# Exploring a minibinder's interface with PriB

Target, replication restart protein PriB from Vibrio vulnificus: MTNRMELSGTVVKDPIRSQSPAGISHCRFWLEHRSVVVEADLPRQVFCRMPVVVSGKGSQDITQQIVLGSNIKVSGFVAYQTGRNGVGKLVLHADDIIHI

Starting minibinder, 80 residues: GTITVWKGKFDDEPEWYVEGNNGYLLFILDADEDSKEEAKEALYNYLEENGLKASGDIDELLEQLSKSPVNSVSIEVEEN

This is the structural model for those sequences.
């Protein structure tokens, strides 16, 4: 079973950094992706904003240079964030960040 | 074992982070008033899927977490 996602884009709001009660660091941000792809032989402009979380002991090191406007490629796994009436969103739980 | 649920926020909206032993992140829940029932269900489903039983009233603990100044709650769990 495979659950691996890669997305490049721009950080569009200030990242939020926090620590859990156990002292584990977290960094949350929105990654905005814009590109042009071919679908059914036609060019299509696409965009999305993906919520990202980086958590764990290494999260400070890999996120310390991320600011509003950073251009990055993010890799990790996707998981569902539960919301009301089954309306939720995918979150990218990132473990790798490459600055572009 | 222990599951910790604690308050966060993202984009000025309330979220709850659910963490397991050693503080690793399990999942994230929307925590606004309209999402509370789904948040409870997600937590109960997690326990069932992992063969865990909580000691205590999860509904009461999450109600306490909804109140200021409580910022986290701990749920004691054990294998069924």
């Amino acid at each position: 079973m495979t659950n691996r996602m890669e997305l490049s884009g721009t950080v569009v709001k200030d990242p939020i950094r926090s620590q859990s009660p156990a002292g584990i660091s977290h960094c949350r941000f929105w990654l905005e992706h814009r590109s042009v792809v071919v679908e059914a032989d036609l060019p299509r402009q696409v965009f999305c904003r993906m919520p990202v979380v980086v958590s764990g002991k290494g999260s400070q090191d890999i996120t310390q240079q991320i600011v509003l406007g950073s251009n990055i490629k993010v890799s990790g796994f996707v998981a569902y964030q539960t919301g009301r009436n089954g309306v939720g969103k995918l979150v990218l739980h990132a473990d790798d960040i490459i600055h572009i | 074992g222990t599951i910790t649920v604690w308050k966060g926020k993202f984009d000025d909206e309330p979220e709850w982070y659910v963490e397991g032993n050693n503080g690793y992140l399990l999942f994230i829940l929307d925590a606004d008033e309209d999402s509370k029932e789904e948040a409870k269900e997600a937590l109960y489903n997690y326990l069932e899927e992992n063969g865990l039983k909580a000691s205590g009233d999860i509904d009461e603990l999450l109600e306490q977490l909804s109140k200021s100044p409580v910022n986290s709650v701990s749920i004691e769990v054990e294998e069924n």

The site lies mostly on PriB's strands. Binder strands 1 and 2 meet a surface that includes target H26, R28 and W30, while strand 3 and helix 1 meet the target stretch from Q81 to N85. All structures and binding effects described here are computed, not measured.

## 1. L29F + E38Y

Binder L29, on strand 3, grazes target Q81 and T82. Binder E38, on helix 1, rests against target R84 and N85, hydrogen-bonding to the latter's backbone. What does L29F + E38Y do to binding?

Prediction: It strengthens binding, and this candidate becomes the running best. Both new rings lie against target T82, and the tyrosine also reaches target N85 and G86. They probably cover this stretch more fully, though their contributions cannot be separated.

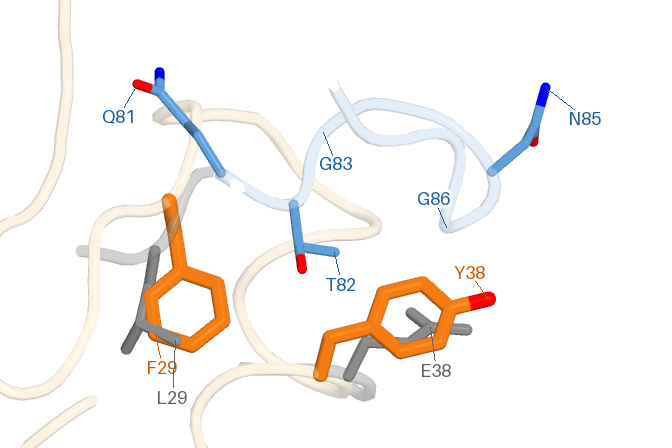
L29F + E38Y, with old side chains in gray, new ones in orange, and target Q81, T82, G83, N85 and G86 in blue. Throughout, dashed lines are the polar contacts of just the one model drawn; a bond that most other predictions lack is treated as absent in the text.

## 2. K9E + A39M + L62I + L65F

Binder K9, on strand 1, brushes target I16, while the other positions, all helical, have no lasting target contact. Can you tell me whether K9E + A39M + L62I + L65F damages the interface?

Prediction: No, it likely benefits binding, and all four substitutions carry forward. None gains a contact itself, but binder D11 now meets target W30, and binder D34 meets target R84. Altered packing within the binder may be responsible.

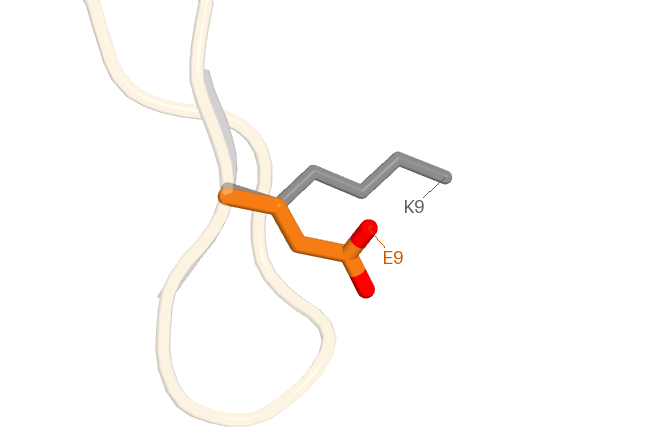
K9E, with no target residue near enough to draw.

## 3. N71D

Binder N71 sits in a loop without steadily touching PriB. Would N71D strengthen the binder's grip?

Prediction: No, binding stays roughly where it was, and the running best stands. The aspartate also finds no partner, so its charge probably matters little.

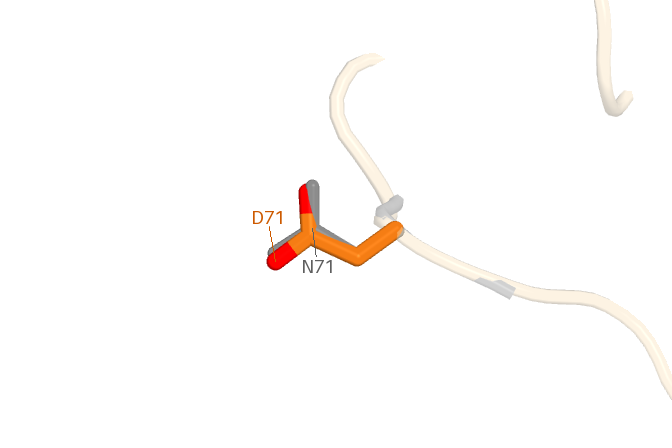
N71D, with no target residue in drawing range.

## 4. N45D + E49R + G56T + S68G

Binder N45 and E49 lie on helix 1, and G56 and S68 in loops, all outside the interface. What does N45D + E49R + G56T + S68G do to binding?

Prediction: Nothing notable; binding holds steady, and the set is dropped. The replacements also stay outside the interface, which may explain their tolerance.

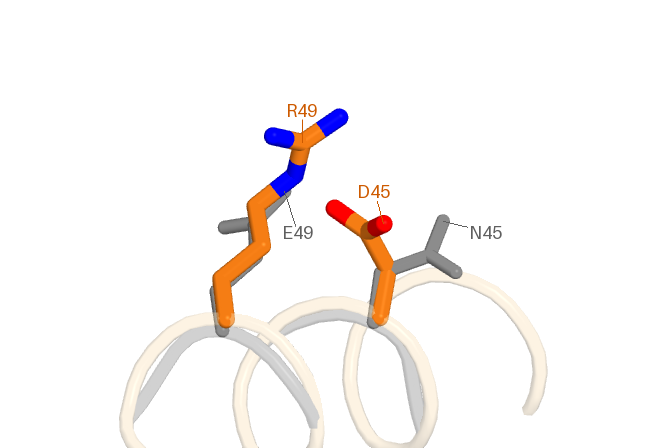
N45D + E49R, without any target residue close enough to show.

## 5. E49R

Binder E49 has no regular partner on PriB. Does reversing its charge with E49R alone damage the interface?

Prediction: No, binding likely holds, and the running best is unchanged. Despite its length, arginine makes no lasting contact either.

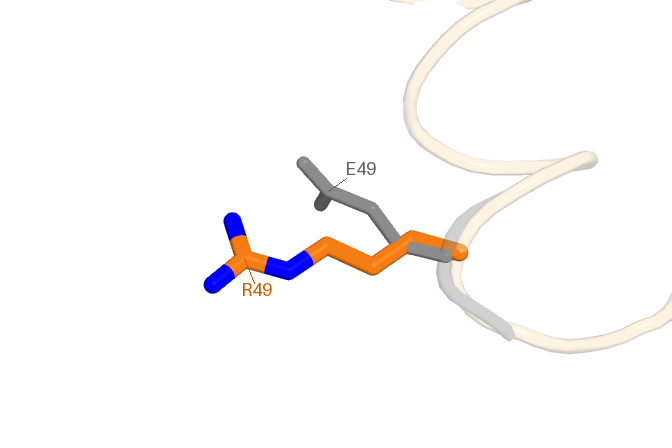
E49R, with the target too distant to draw.

## 6. L25I

Binder L25, in a loop, nestles against target H26, V53, S55 and H93. Would L25I strengthen the grip?

Prediction: No, binding stays about level, so leucine remains. Isoleucine keeps only target S55, adding a hydrogen bond to it through the backbone. New contacts nearby, including a backbone hydrogen bond between binder G23 and target G56, may offset the lost packing.

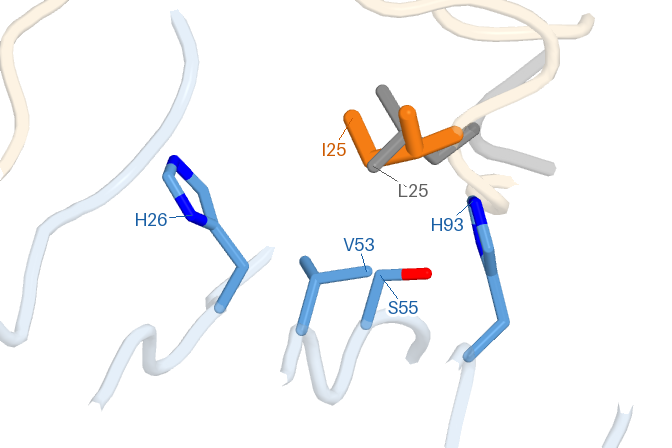
L25I beside target H26, V53, S55 and H93.

## 7. W6H + E19W + L25Y + Y38N

Binder W6, on strand 1, covers target S20, P21 and H26. Binder E19, on strand 2, hydrogen-bonds to target S20 and touches target I24. Binder L25 occupies the patch around target V53, and binder Y38 spans target T82, N85 and G86. What does W6H + E19W + L25Y + Y38N do to binding?

Prediction: It weakens binding greatly and is discarded. No reliable bound arrangement emerges, so new contacts cannot be read. Shrinking two aromatic residues while enlarging two other interface residues plausibly spoils the fit.

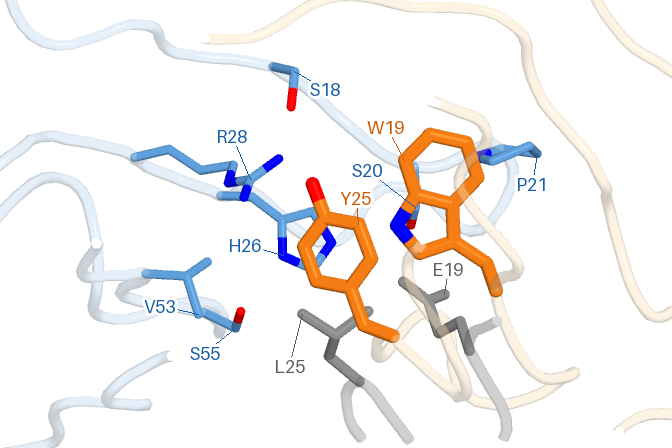
E19W + L25Y among target S20, P21, H26, V53 and S55.

## 8. E41K + E49R + S66A + N71D

Binder E41 and E49 on helix 1, S66 on helix 2 and N71 in a loop all lack lasting target contacts. Would you be able to tell me whether E41K + E49R + S66A + N71D harms the interface?

Prediction: No, it likely benefits binding slightly, giving a new running best. The replacements do not engage PriB either, so contacts leave the gain unexplained.

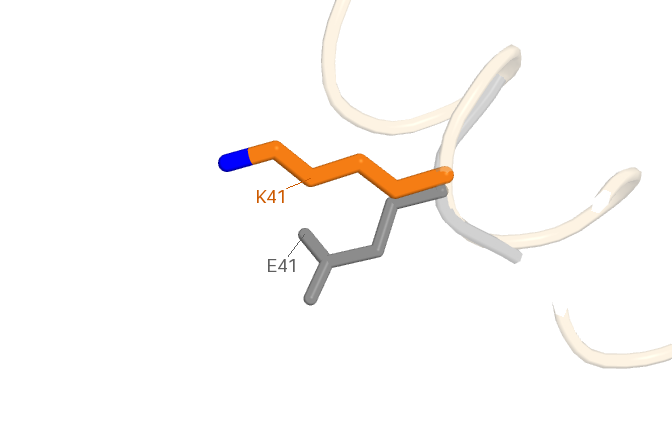
E41K, with no target residue close enough to appear.

## 9. D32N

Binder D32, in a loop, only skims target G83 and R84. Would D32N tighten the grip?

Prediction: No, it weakens the grip, and aspartate stays. Asparagine skims the same residues, but binder F10, D11 and Y17 lose packing against target P51, W30 and R28, respectively. The negative charge near target R84 may help position the binder.

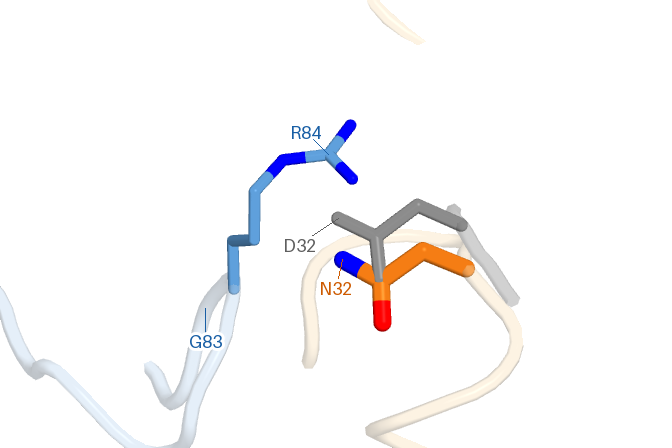
D32N next to target G83 and R84.

## 10. E9W + D11W + F29N + D30W

Binder E9 brushes target I16, and binder loop residue D11 forms a salt bridge with target K13 and a hydrogen bond with target W30. On strand 3, binder F29 leans on target T82, while binder D30 hydrogen-bonds to target Q81 and T82 and pairs with target K89. What does E9W + D11W + F29N + D30W do to binding?

Prediction: It weakens binding severely, and the running best stands. The binder cannot be placed with confidence. Trading salt-bridging aspartates for bulky rings is a plausible cause, as is removing the phenylalanine.

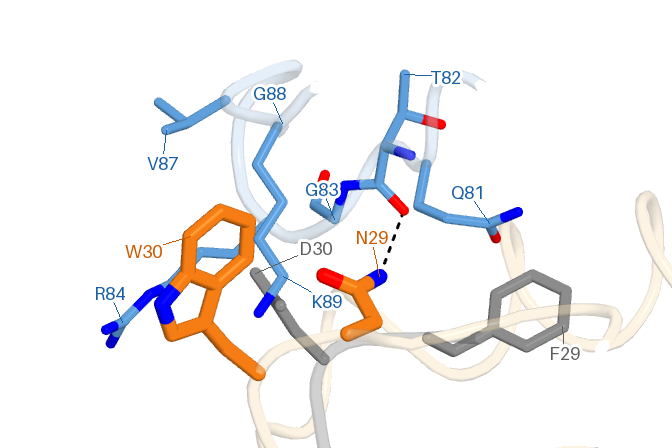
F29N + D30W near target Q81, T82, G83, R84 and K89.

## 11. F10Y + D30E

Binder F10, on strand 1, sits against target R28, F29, W30 and P51. Binder D30 engages target Q81, T82, G83 and K89. Does F10Y + D30E damage the interface?

Prediction: Yes, binding likely suffers badly, and neither substitution is kept. The binder shifts, with tyrosine meeting target I16 and R28 and glutamate forming a salt bridge with target R84. An extra hydroxyl or methylene may be too much for these closely fitted positions, though either substitution could be responsible.

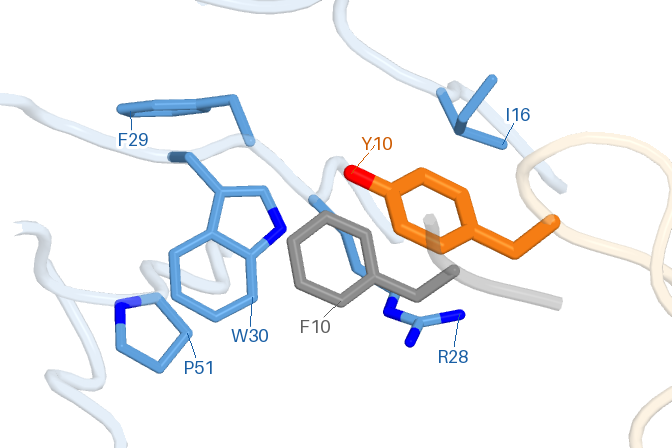
F10Y with target I16, R28, F29, W30 and P51.

## 12. G20L + S35A + Y38R + S74T

On helix 1, binder S35 grazes target T82 and G83, and binder Y38 covers target T82, N85 and G86. Binder G20, in a loop, and S74, on strand 5, have no steady partners. Would G20L + S35A + Y38R + S74T strengthen the grip?

Prediction: No, it loosens the grip and is set aside. Arginine touches target G83 and hydrogen-bonds to the backbone of target T82 and G83, while the other replacements make no lasting contact. Those bonds may not repay the loss of the ring.

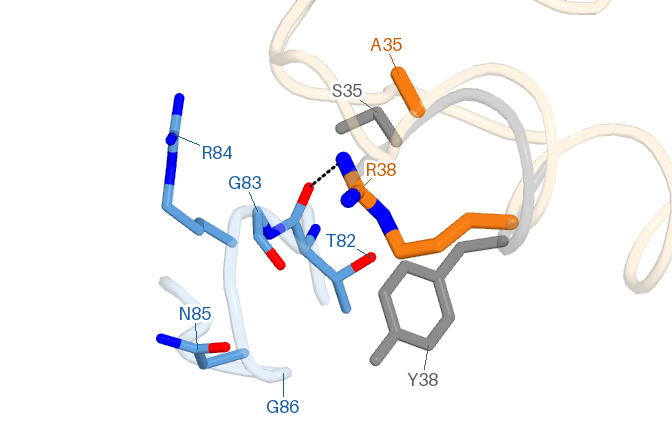
S35A + Y38R along target T82, G83, R84, N85 and G86.

## 13. D30N

Binder D30 hydrogen-bonds to target Q81, pairs backbones with target T82, touches target G83 and forms a salt bridge with target K89. What does D30N do to binding?

Prediction: It weakens binding, so aspartate is retained. Asparagine, similar in shape but neutral, preserves all these contacts except the salt bridge, suggesting that the charge itself matters.

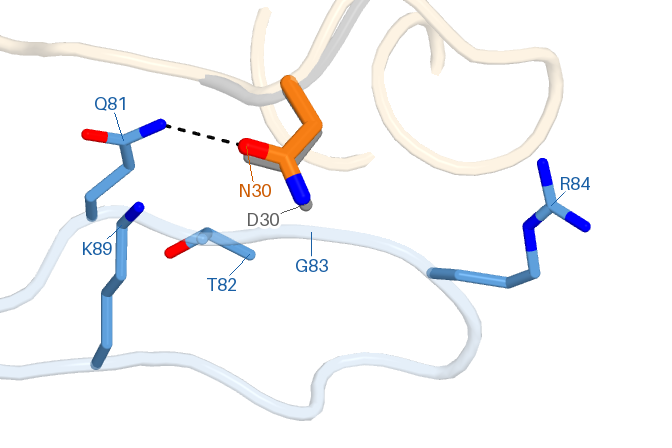
D30N alongside target Q81, T82, G83, R84 and K89.

## 14. Y38R + S74T

Binder Y38 lies across target T82, N85 and G86, whereas binder S74 is outside the interface. Can you tell me whether Y38R + S74T, as a pair alone, hurts binding?

Prediction: Yes, binding likely suffers, and the pair is dropped. Arginine keeps only target T82, and binder F10 and L25 lose some packing. Removing tyrosine seems the likelier cause, since the threonine has no steady contact, but neither substitution is tested alone.

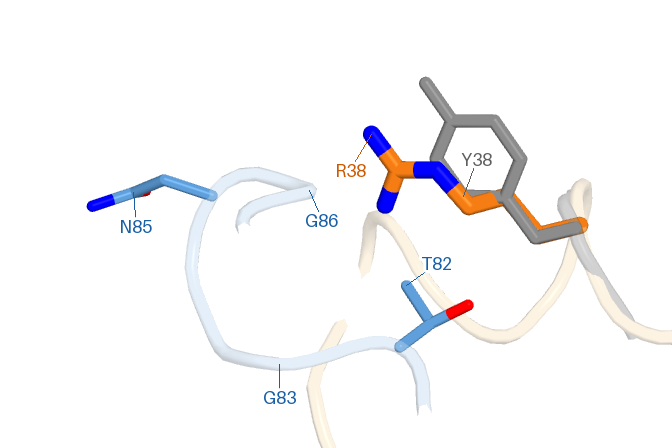
Y38R facing target T82, G83, N85 and G86.

## 15. S35T

Binder S35 makes only glancing contact with target T82 and G83. Would S35T strengthen the grip?

Prediction: Yes, it strengthens binding slightly and joins the running best. Threonine settles against target G83, its added methyl perhaps filling space beside the glycine. Binder D32 also gains a salt bridge with target R84, and binder Y38 a hydrogen bond to the backbone of target N85.

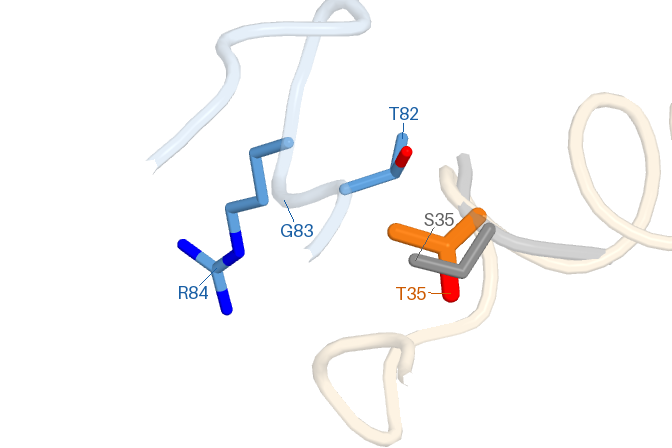
S35T near target T82, G83 and R84.

## 16. F10Y + E15H + L25D + D32N

Binder F10 and L25 occupy the patches around target W30 and V53, respectively. Binder E15, on strand 2, pairs with target R28 and hydrogen-bonds to target Q81, while binder D32 pairs with target R84. What does F10Y + E15H + L25D + D32N do to binding?

Prediction: It weakens binding sharply and is not kept. Tyrosine gains hydrogen bonds to target F29 and W30 but leaves target P51. Histidine retains target Q81 and asparagine target R84, both without salt bridges, and the new aspartate has no steady contact. Lost charge pairing and hydrophobic packing probably outweigh the new bonds.

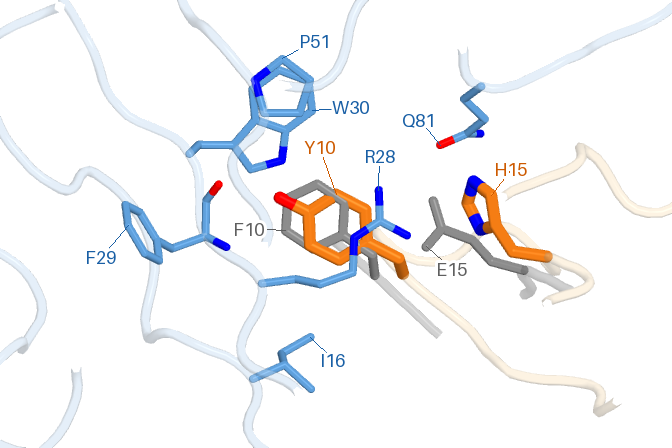
F10Y + E15H amid target I16, R28, F29, W30, P51 and Q81.

## What does PriB want from a binder?

Candidate 15 is the overall best, predicted to bind far better than the start. It combines the substitutions of candidates 1, 2, 8 and 15.

Final sequence: GTITVWKGEFDDEPEWYVEGNNGYLLFIFDADEDTKEYMKKALYNYLERNGLKASGDIDELIEQFAKSPVDSVSIEVEEN

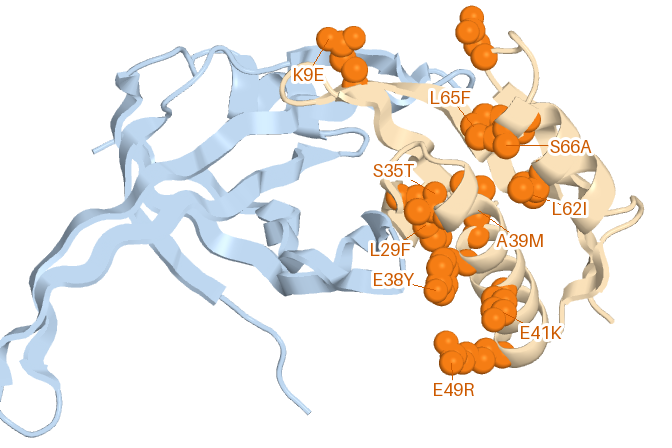
The whole final complex, with the target pale blue, the binder pale orange and side chains that differ from the start as orange spheres.

The predictions favor aromatic and hydrophobic cover on PriB's strands: binder W6 over target P21 and H26, binder F10 against target W30 and P51, and leucine or isoleucine at binder position 25 near target S55. Along target Q81 to G86, they favor backbone pairing with binder strand 3, supported by the rings of binder F29 and Y38 and the small, branched T35.

They also favor acidic side chains opposite PriB's basic ones, with binder D11, E15, D30 and D32 meeting target K13, R28, K89 and R84, respectively. The evidence is clearest at binder D30 and D32, where asparagine alone weakens predicted binding.

Beyond neutralizing those aspartates, the predictions disfavor combinations that remove the ring at binder position 38, put tyrosine at 10, put tyrosine or aspartate at 25, or enlarge 11 or 30, although individual blame remains uncertain. Substitutions outside the interface are more forgiving, and sometimes improve modelled binding.